Substitutions in a minibinder for bacteriophage lambda head decoration protein D

The surface that this 84-residue minibinder covers on bacteriophage lambda head decoration protein D centres on a helix bearing leucines and a tryptophan, bordered by loops of mixed polar and nonpolar character. The structures and changes in binding described here come from a computer model, and none has been measured experimentally.

Target sequence: MADNLTNTAESLLLNWLHGVGTPTRPTTPLKVALVTVNGTDAAAGTEVTGGSYARQNITLTSSTGGSGVSNDADILFTGMPATTIVGIEVWDSAGTPVRLWHGPLAASKTVAANDEFKLAAGDVDLAIG

Starting binder: SEPLRRLGKAILKLLAFMMGTFIMMEFGTLTPDQVEDNLKTGREMHDSLMNDPYLSEEDRQNLKKRHAMFRVIAKAHLAALKAQ

Structure prediction before any mutation:
């Protein structure tokens, strides 16, 4: 399937649709991870490490036109290490976090140590297809 | 086939939308206007799927059940927000 949902997220949704197993919802808050190597539907990418980098919360709403969902507020990463960010992933906050979505940035971004990196409202577009 | 692939993507899109809305309502991150917008968007996505000629009867009935639950839960949440 050529989309940005992870295999785990697709299985969760289809199991929910078909009533298979115990209903399970992702654990909030949902968070964005930045990656230096993009993940795939099956495997996580290489997450940024160093500095004061940490995953940041994302709040989603429907996109205008009804084709998907996007973040409804800016997402700010402060205290970044020197690195080049090529993509993002969306994870939940379970005890062992579950990766739900992945995708490349439109253009990679190189940041210096202690820079900030911002995803403006609407920048994270979880369009399926 | 392309029609079946397109249908599968549309189904996943609606399911992800409804589940995302449940998550955001449960943790109190949507305003009443956002809940109303999500009810409208969910209805539009559902209606589009119901018109797809490739949709199996099994999936049609499952989607109707999930969307009915979505409407009930979202409307109850909206009422609770407005009572505050």
């Amino acid at each position: 399937m050529a989309d940005n949902l992870t295999n785990t997220a697709e299985s969760l949704l289809l199991n929910w649709l078909h009533g298979v197993g115990t209903p399970t919802r992702p654990t909030t808050p949902l968070k964005v991870a930045l990656v230096t190597v993009n993940g795939t539907d099956a495997a996580a990418g290489t997450e940024v490490t160093g500095g004061s980098y940490a995953r940041q919360n994302i709040t989603l709403t429907s996109s205008t036109g009804g084709s998907g969902v996007s973040n409804d507020a800016d997402i700010l990463f402060t205290g970044m290490p020197a690195t080049t960010i090529v993509g993002i992933e969306v994870w939940d906050s379970a005890g062992t976090p579950v990766r739900l979505w992945h995708g490349p940035l439109a253009a990679s971004k190189t940041v210096a140590a202690n820079d900030e990196f911002k995803l403006a409202a609407g920048d994270v577009d979880l369009a399926i297809g | 086939s392309e029609p079946l692939r397109r249908l599968g993507k549309a189904i996943l899109k609606l399911l992800a939308f409804m589940m995302g809305t449940f998550i955001m309502m449960e943790f109190g991150t949507l305003t009443p206007d956002q809940v109303e917008d999500n009810l409208k968007t969910g209805r539009e996505m559902h209606d589009s799927l119901m018109n797809d000629p490739y949709l199996s009867e099994e999936d049609r009935q499952n989607l109707k059940k999930r969307h009915a639950m979505f409407r009930v839960i979202a409307k109850a949440h909206l009422a609770a927000l407005k009572a505050q």

Each variant is made from the running best, initially the starting binder, and compared with it. Substitutions are always in the binder.

What does L12→Y do in the binder's first helix?

Prediction: The modelled interaction gets much weaker. Leucine rests against E10, L13 and L14 of the target helix, whereas with tyrosine the binder cannot be placed reliably. The larger ring probably does not fit.

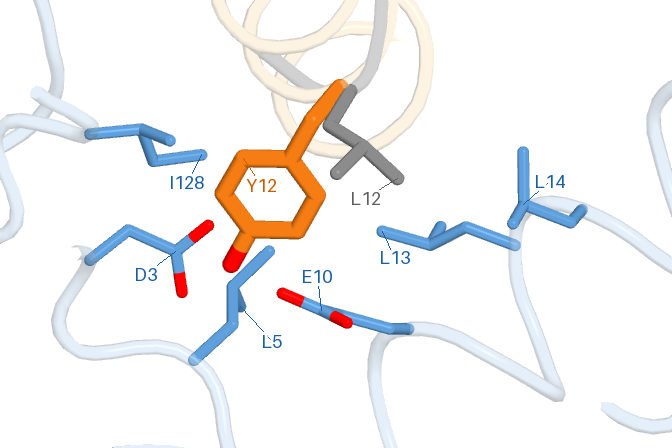
L12→Y overlaid on the earlier pose, with the old side chain gray, the new one orange and target residues, including E10, L13 and L14, blue. Here and below, any dashes link polar atoms that lie close in one sampled model; the description keeps to bonds found in a majority of the models.

How does I73→E fare in the third helix?

Prediction: Predicted affinity is higher, and this becomes the running best. Isoleucine has no consistent partner, while glutamate forms a salt bridge with target R25. That pairing apparently outweighs the loss of binder E26's bridge to the same arginine, binder R66's hydrogen bond to target L17 and binder M69's packing against target W16.

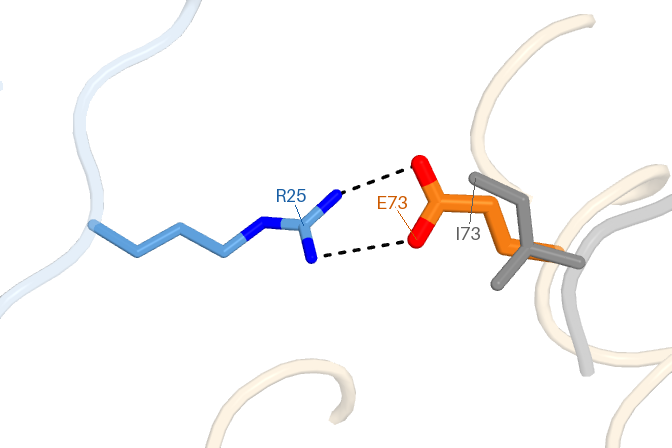
I73→E beside target R25.

What follows from F27→E, at the end of the first helix?

Prediction: The variant is expected to be a much stronger binder and is carried forward. Phenylalanine lies against target T28 and P29. Glutamate instead meets a target strand, touching T59 and hydrogen bonding to the L60 backbone, which suggests that this site suits a polar partner. Binder K13 also gains contact with target G129.

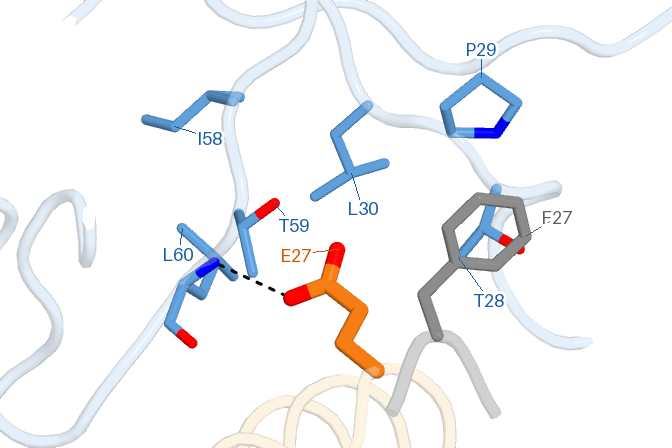
F27→E among target T28, P29, T59 and L60.

What if that position then takes E27→Q?

Prediction: Predicted affinity is about the same, so glutamate stays. Glutamine keeps the contacts with target T59 and L60 and adds a hydrogen bond to the target's I58 backbone. Hydrogen bonding seems to matter more here than charge.

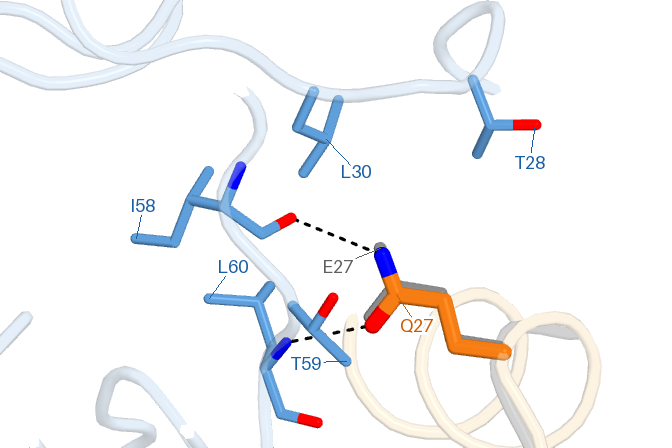
E27→Q beside target I58, T59 and L60.

How do A16→L and E26→M act together in the first helix?

Prediction: This variant is far inferior by the score. Beforehand, alanine sits against target I128 and glutamate only grazes target T28; afterwards, no dependable arrangement of the complex emerges. Leucine may crowd the alanine's space, but the effects of the two substitutions cannot be separated.

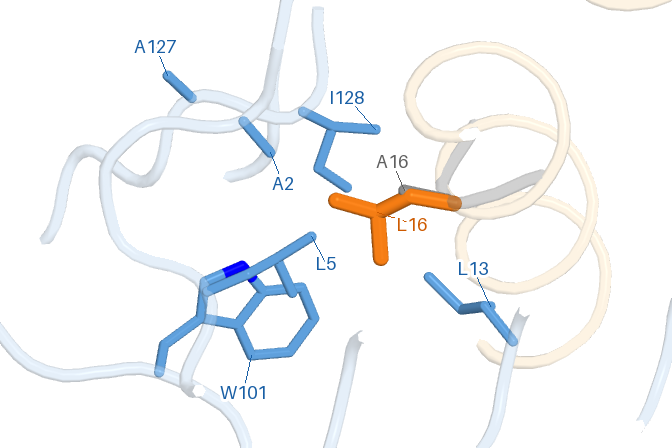
A16→L overlaid on the earlier pose, near target L13, W101 and I128.

What comes of M19→T, also in the first helix?

Prediction: The design is predicted to bind far more weakly. Methionine spans target L13, W16, R25 and P26, and with threonine the binder's placement becomes uncertain. A short, branched, polar side chain probably cannot fill that space.

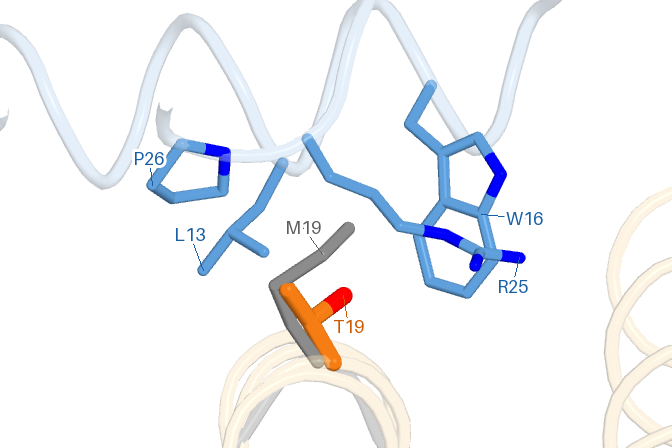
M19→T overlaid on the earlier pose, among target L13, W16, R25 and P26.

What is the effect of R66→W in the third helix?

Prediction: Predicted affinity is much lower. Arginine lies along target W16 and L17 and hydrogen bonds to the W16 backbone. Tryptophan keeps these contacts, reaches target P23 and bonds to the target's L17 backbone, as binder N62 now does too. The contacts do not explain the decline.

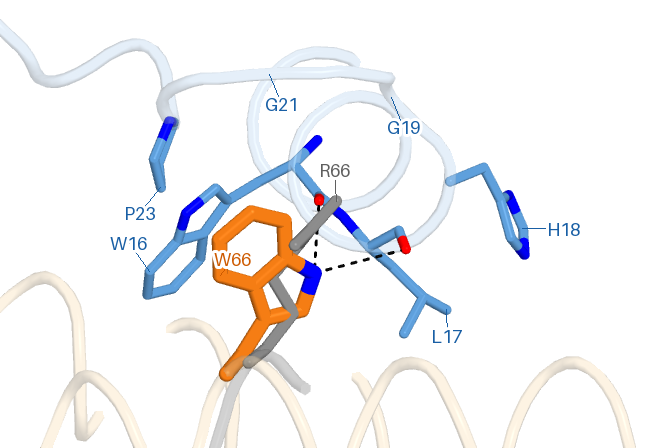
R66→W near target W16, L17 and P23.

How about T29→Y, in the loop after the first helix?

Prediction: The modelled interaction gets weaker. Threonine bonds to the backbone of target L60 and touches D72, while tyrosine bonds to the backbone of target I58 and leans on T59 and L60. Binder E27 leaves that strand for target T28, which may account for the loss despite a new hydrogen bond from binder Q34 to target T61.

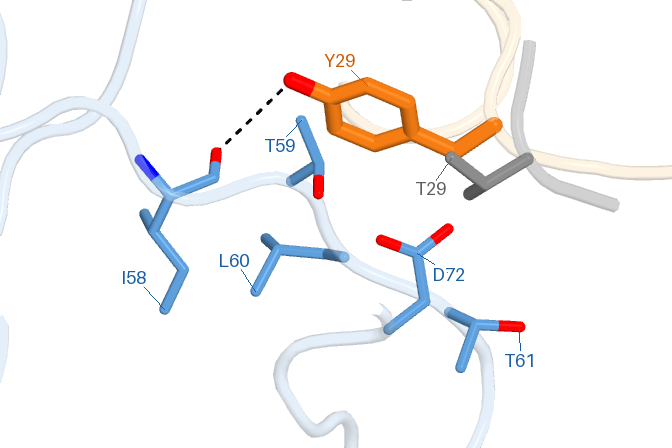
T29→Y beside target I58, T59, L60 and D72.

What happens with E26→D in the first helix?

Prediction: Modelled binding is essentially unchanged, and the running best stands. Glutamate only brushes target T28, whereas aspartate forms a salt bridge with target R25. Perhaps this adds little because binder E73 already pairs with that arginine.

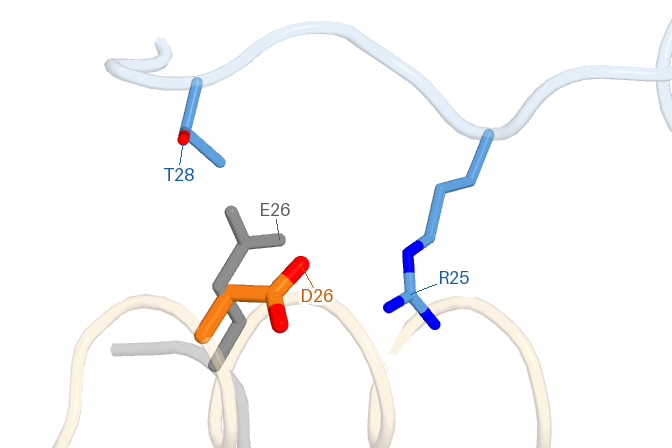
E26→D near target R25 and T28.

What do G8→A and E27→Q do together in the first helix?

Prediction: The variant is about level by the score and is not kept. Neither glycine nor alanine at position 8 engages the target consistently, and glutamine reproduces glutamate's contacts with target T59 and the L60 backbone.

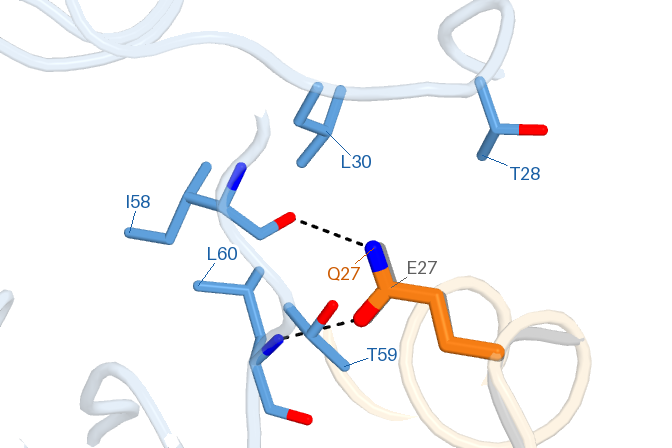
E27→Q with target T28, T59 and L60.

How does K9→H fare, early in the first helix?

Prediction: Expected affinity hardly moves, so lysine stays. Lysine touches target M1 and histidine has no lasting contact, suggesting that this end of the target chain contributes little.

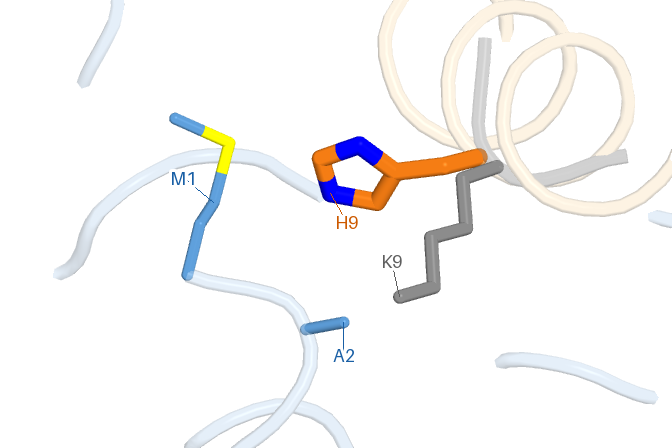
K9→H near target M1 and A2.

What does G20→M do, further along that helix?

Prediction: The variant is predicted to bind more tightly and becomes the running best. Glycine makes no stable contact, but methionine reaches target V69, W101, L126 and I128, plausibly filling a vacant hydrophobic pocket. Elsewhere, binder Q34 gains a hydrogen bond to the backbone of target S62, and binder K13 loses contact with target G129.

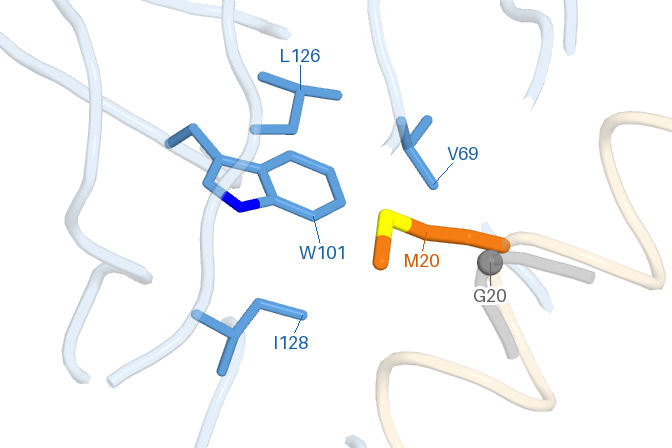
G20→M among target V69, W101, L126 and I128.

What results from pairing E58→Y with M69→E in the third helix?

Prediction: The modelled interaction gets stronger, and both substitutions are carried forward. Tyrosine settles against target H18, where the glutamate it replaces had no regular contact, and binder N62 now meets that histidine too. At position 69, methionine skims target W16 and R25, and glutamate skims only W16. The new packing is a plausible cause, though neither substitution is tested alone.

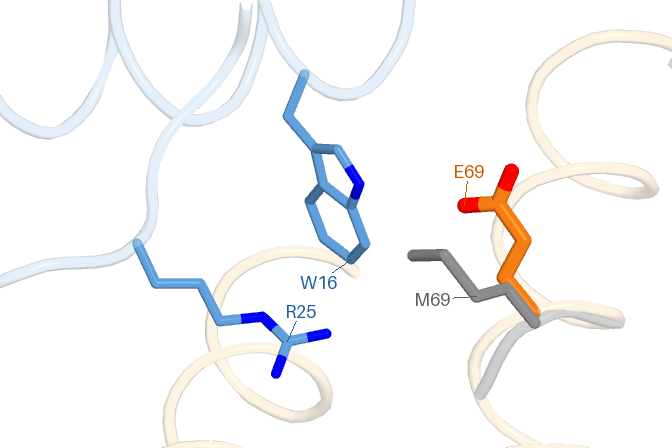
M69→E near target W16 and R25.

What about D37→E in the second helix?

Prediction: Predicted affinity stays much the same, and aspartate is retained. Both acids lie at the fringe of a target loop, aspartate near T64 and G65 and glutamate near G65 and G66, so the extra length seems to find little to hold.

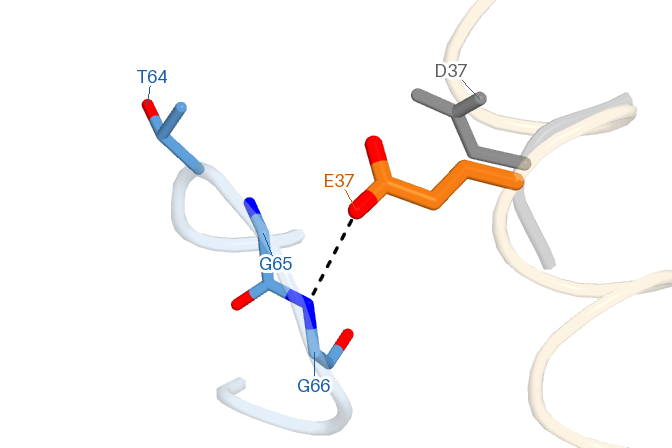
D37→E beside target T64, G65 and G66.

How does the design respond to L15→Y in the first helix?

Prediction: It is expected to be a much weaker binder. Tyrosine touches target L13, W16 and L17 just as leucine does, but binder R66 loses its packing and backbone hydrogen bond with target L17, and binder T41 parts from target S67. The bulkier ring may push the surrounding interface out of position.

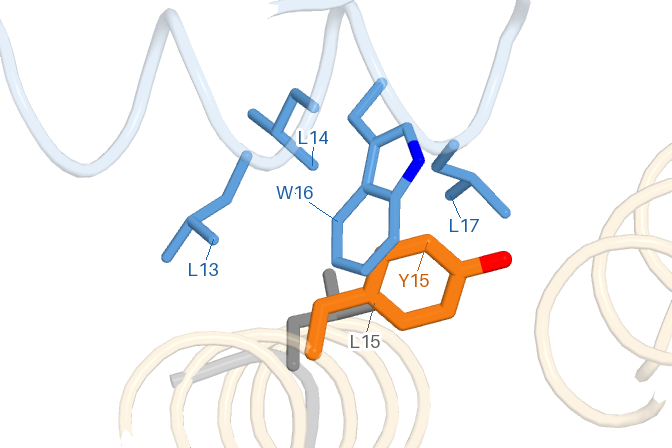
L15→Y among target L13, L14, W16 and L17.

What does P3→A do at the start of the first helix?

Prediction: The modelled interaction is about as strong as before, and proline stays. Neither residue makes sustained contact with the target.

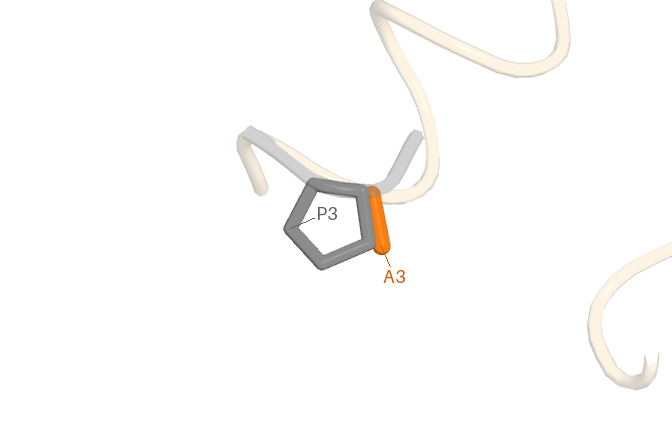
P3→A, with no target residue close enough to be drawn.

What happens when E27→W in the first helix accompanies R66→D in the third?

Prediction: Predicted affinity is far lower. In the running best, E27 bonds to the backbone of target L60, and R66 to that of target W16 and L17. With both replaced, the model finds no trustworthy binding arrangement. Losing these polar anchors is a possible reason, but each substitution's share is unknown.

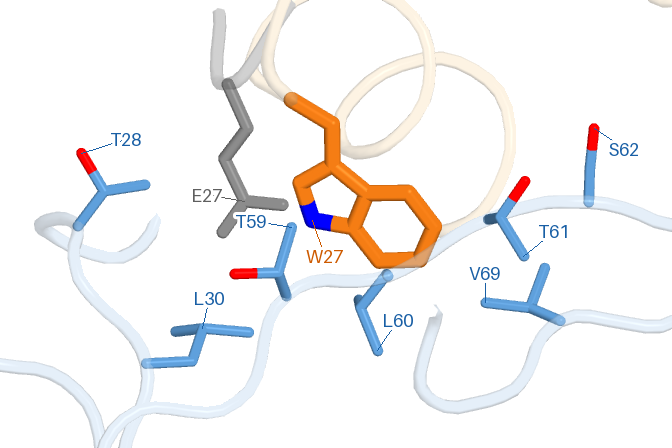
E27→W overlaid on the earlier pose, near target T28, T59, L60 and T61.

The best design overall carries G20→M, F27→E, E58→Y, M69→E and I73→E. It is predicted to bind much more tightly than the start, with a confidently modelled interface.

Final binder: SEPLRRLGKAILKLLAFMMMTFIMMEEGTLTPDQVEDNLKTGREMHDSLMNDPYLSEYDRQNLKKRHAEFRVEAKAHLAALKAQ

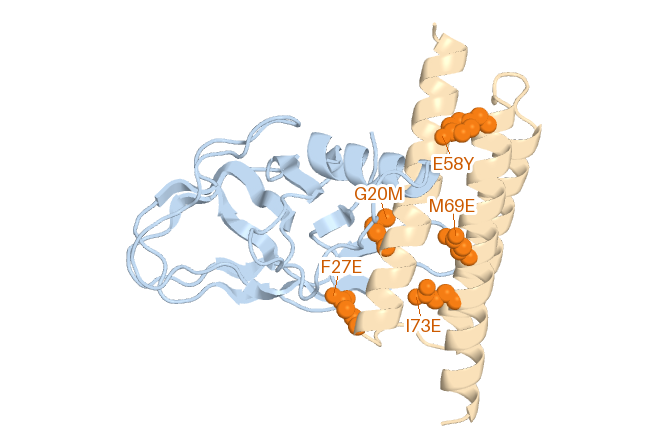
The whole final complex, with the target pale blue, the binder pale orange and the side chains that differ from the start as orange spheres.

The predictions favor a closely fitted hydrophobic face on the binder's first helix. Binder L12, L15 and M19 cover the target helix around L13, A16 sits against target I128, and a long, flexible M20 reaches target V69, W101 and L126.

Around that core, they favor glutamate or glutamine at binder position 27 and threonine at 29 for the target's L60 backbone, arginine at 66 for the backbone of target W16 and L17, and glutamate at 73 for target R25. Tyrosine at 58, against target H18, is favored in combination with glutamate at 69.

The predictions argue against tyrosine at binder positions 12, 15 or 29, threonine at 19, phenylalanine at 27 and tryptophan at 66, as well as the pairs A16→L with E26→M and E27→W with R66→D. Added bulk appears useful where the interface has room to fill, and is best avoided where a side chain already fits.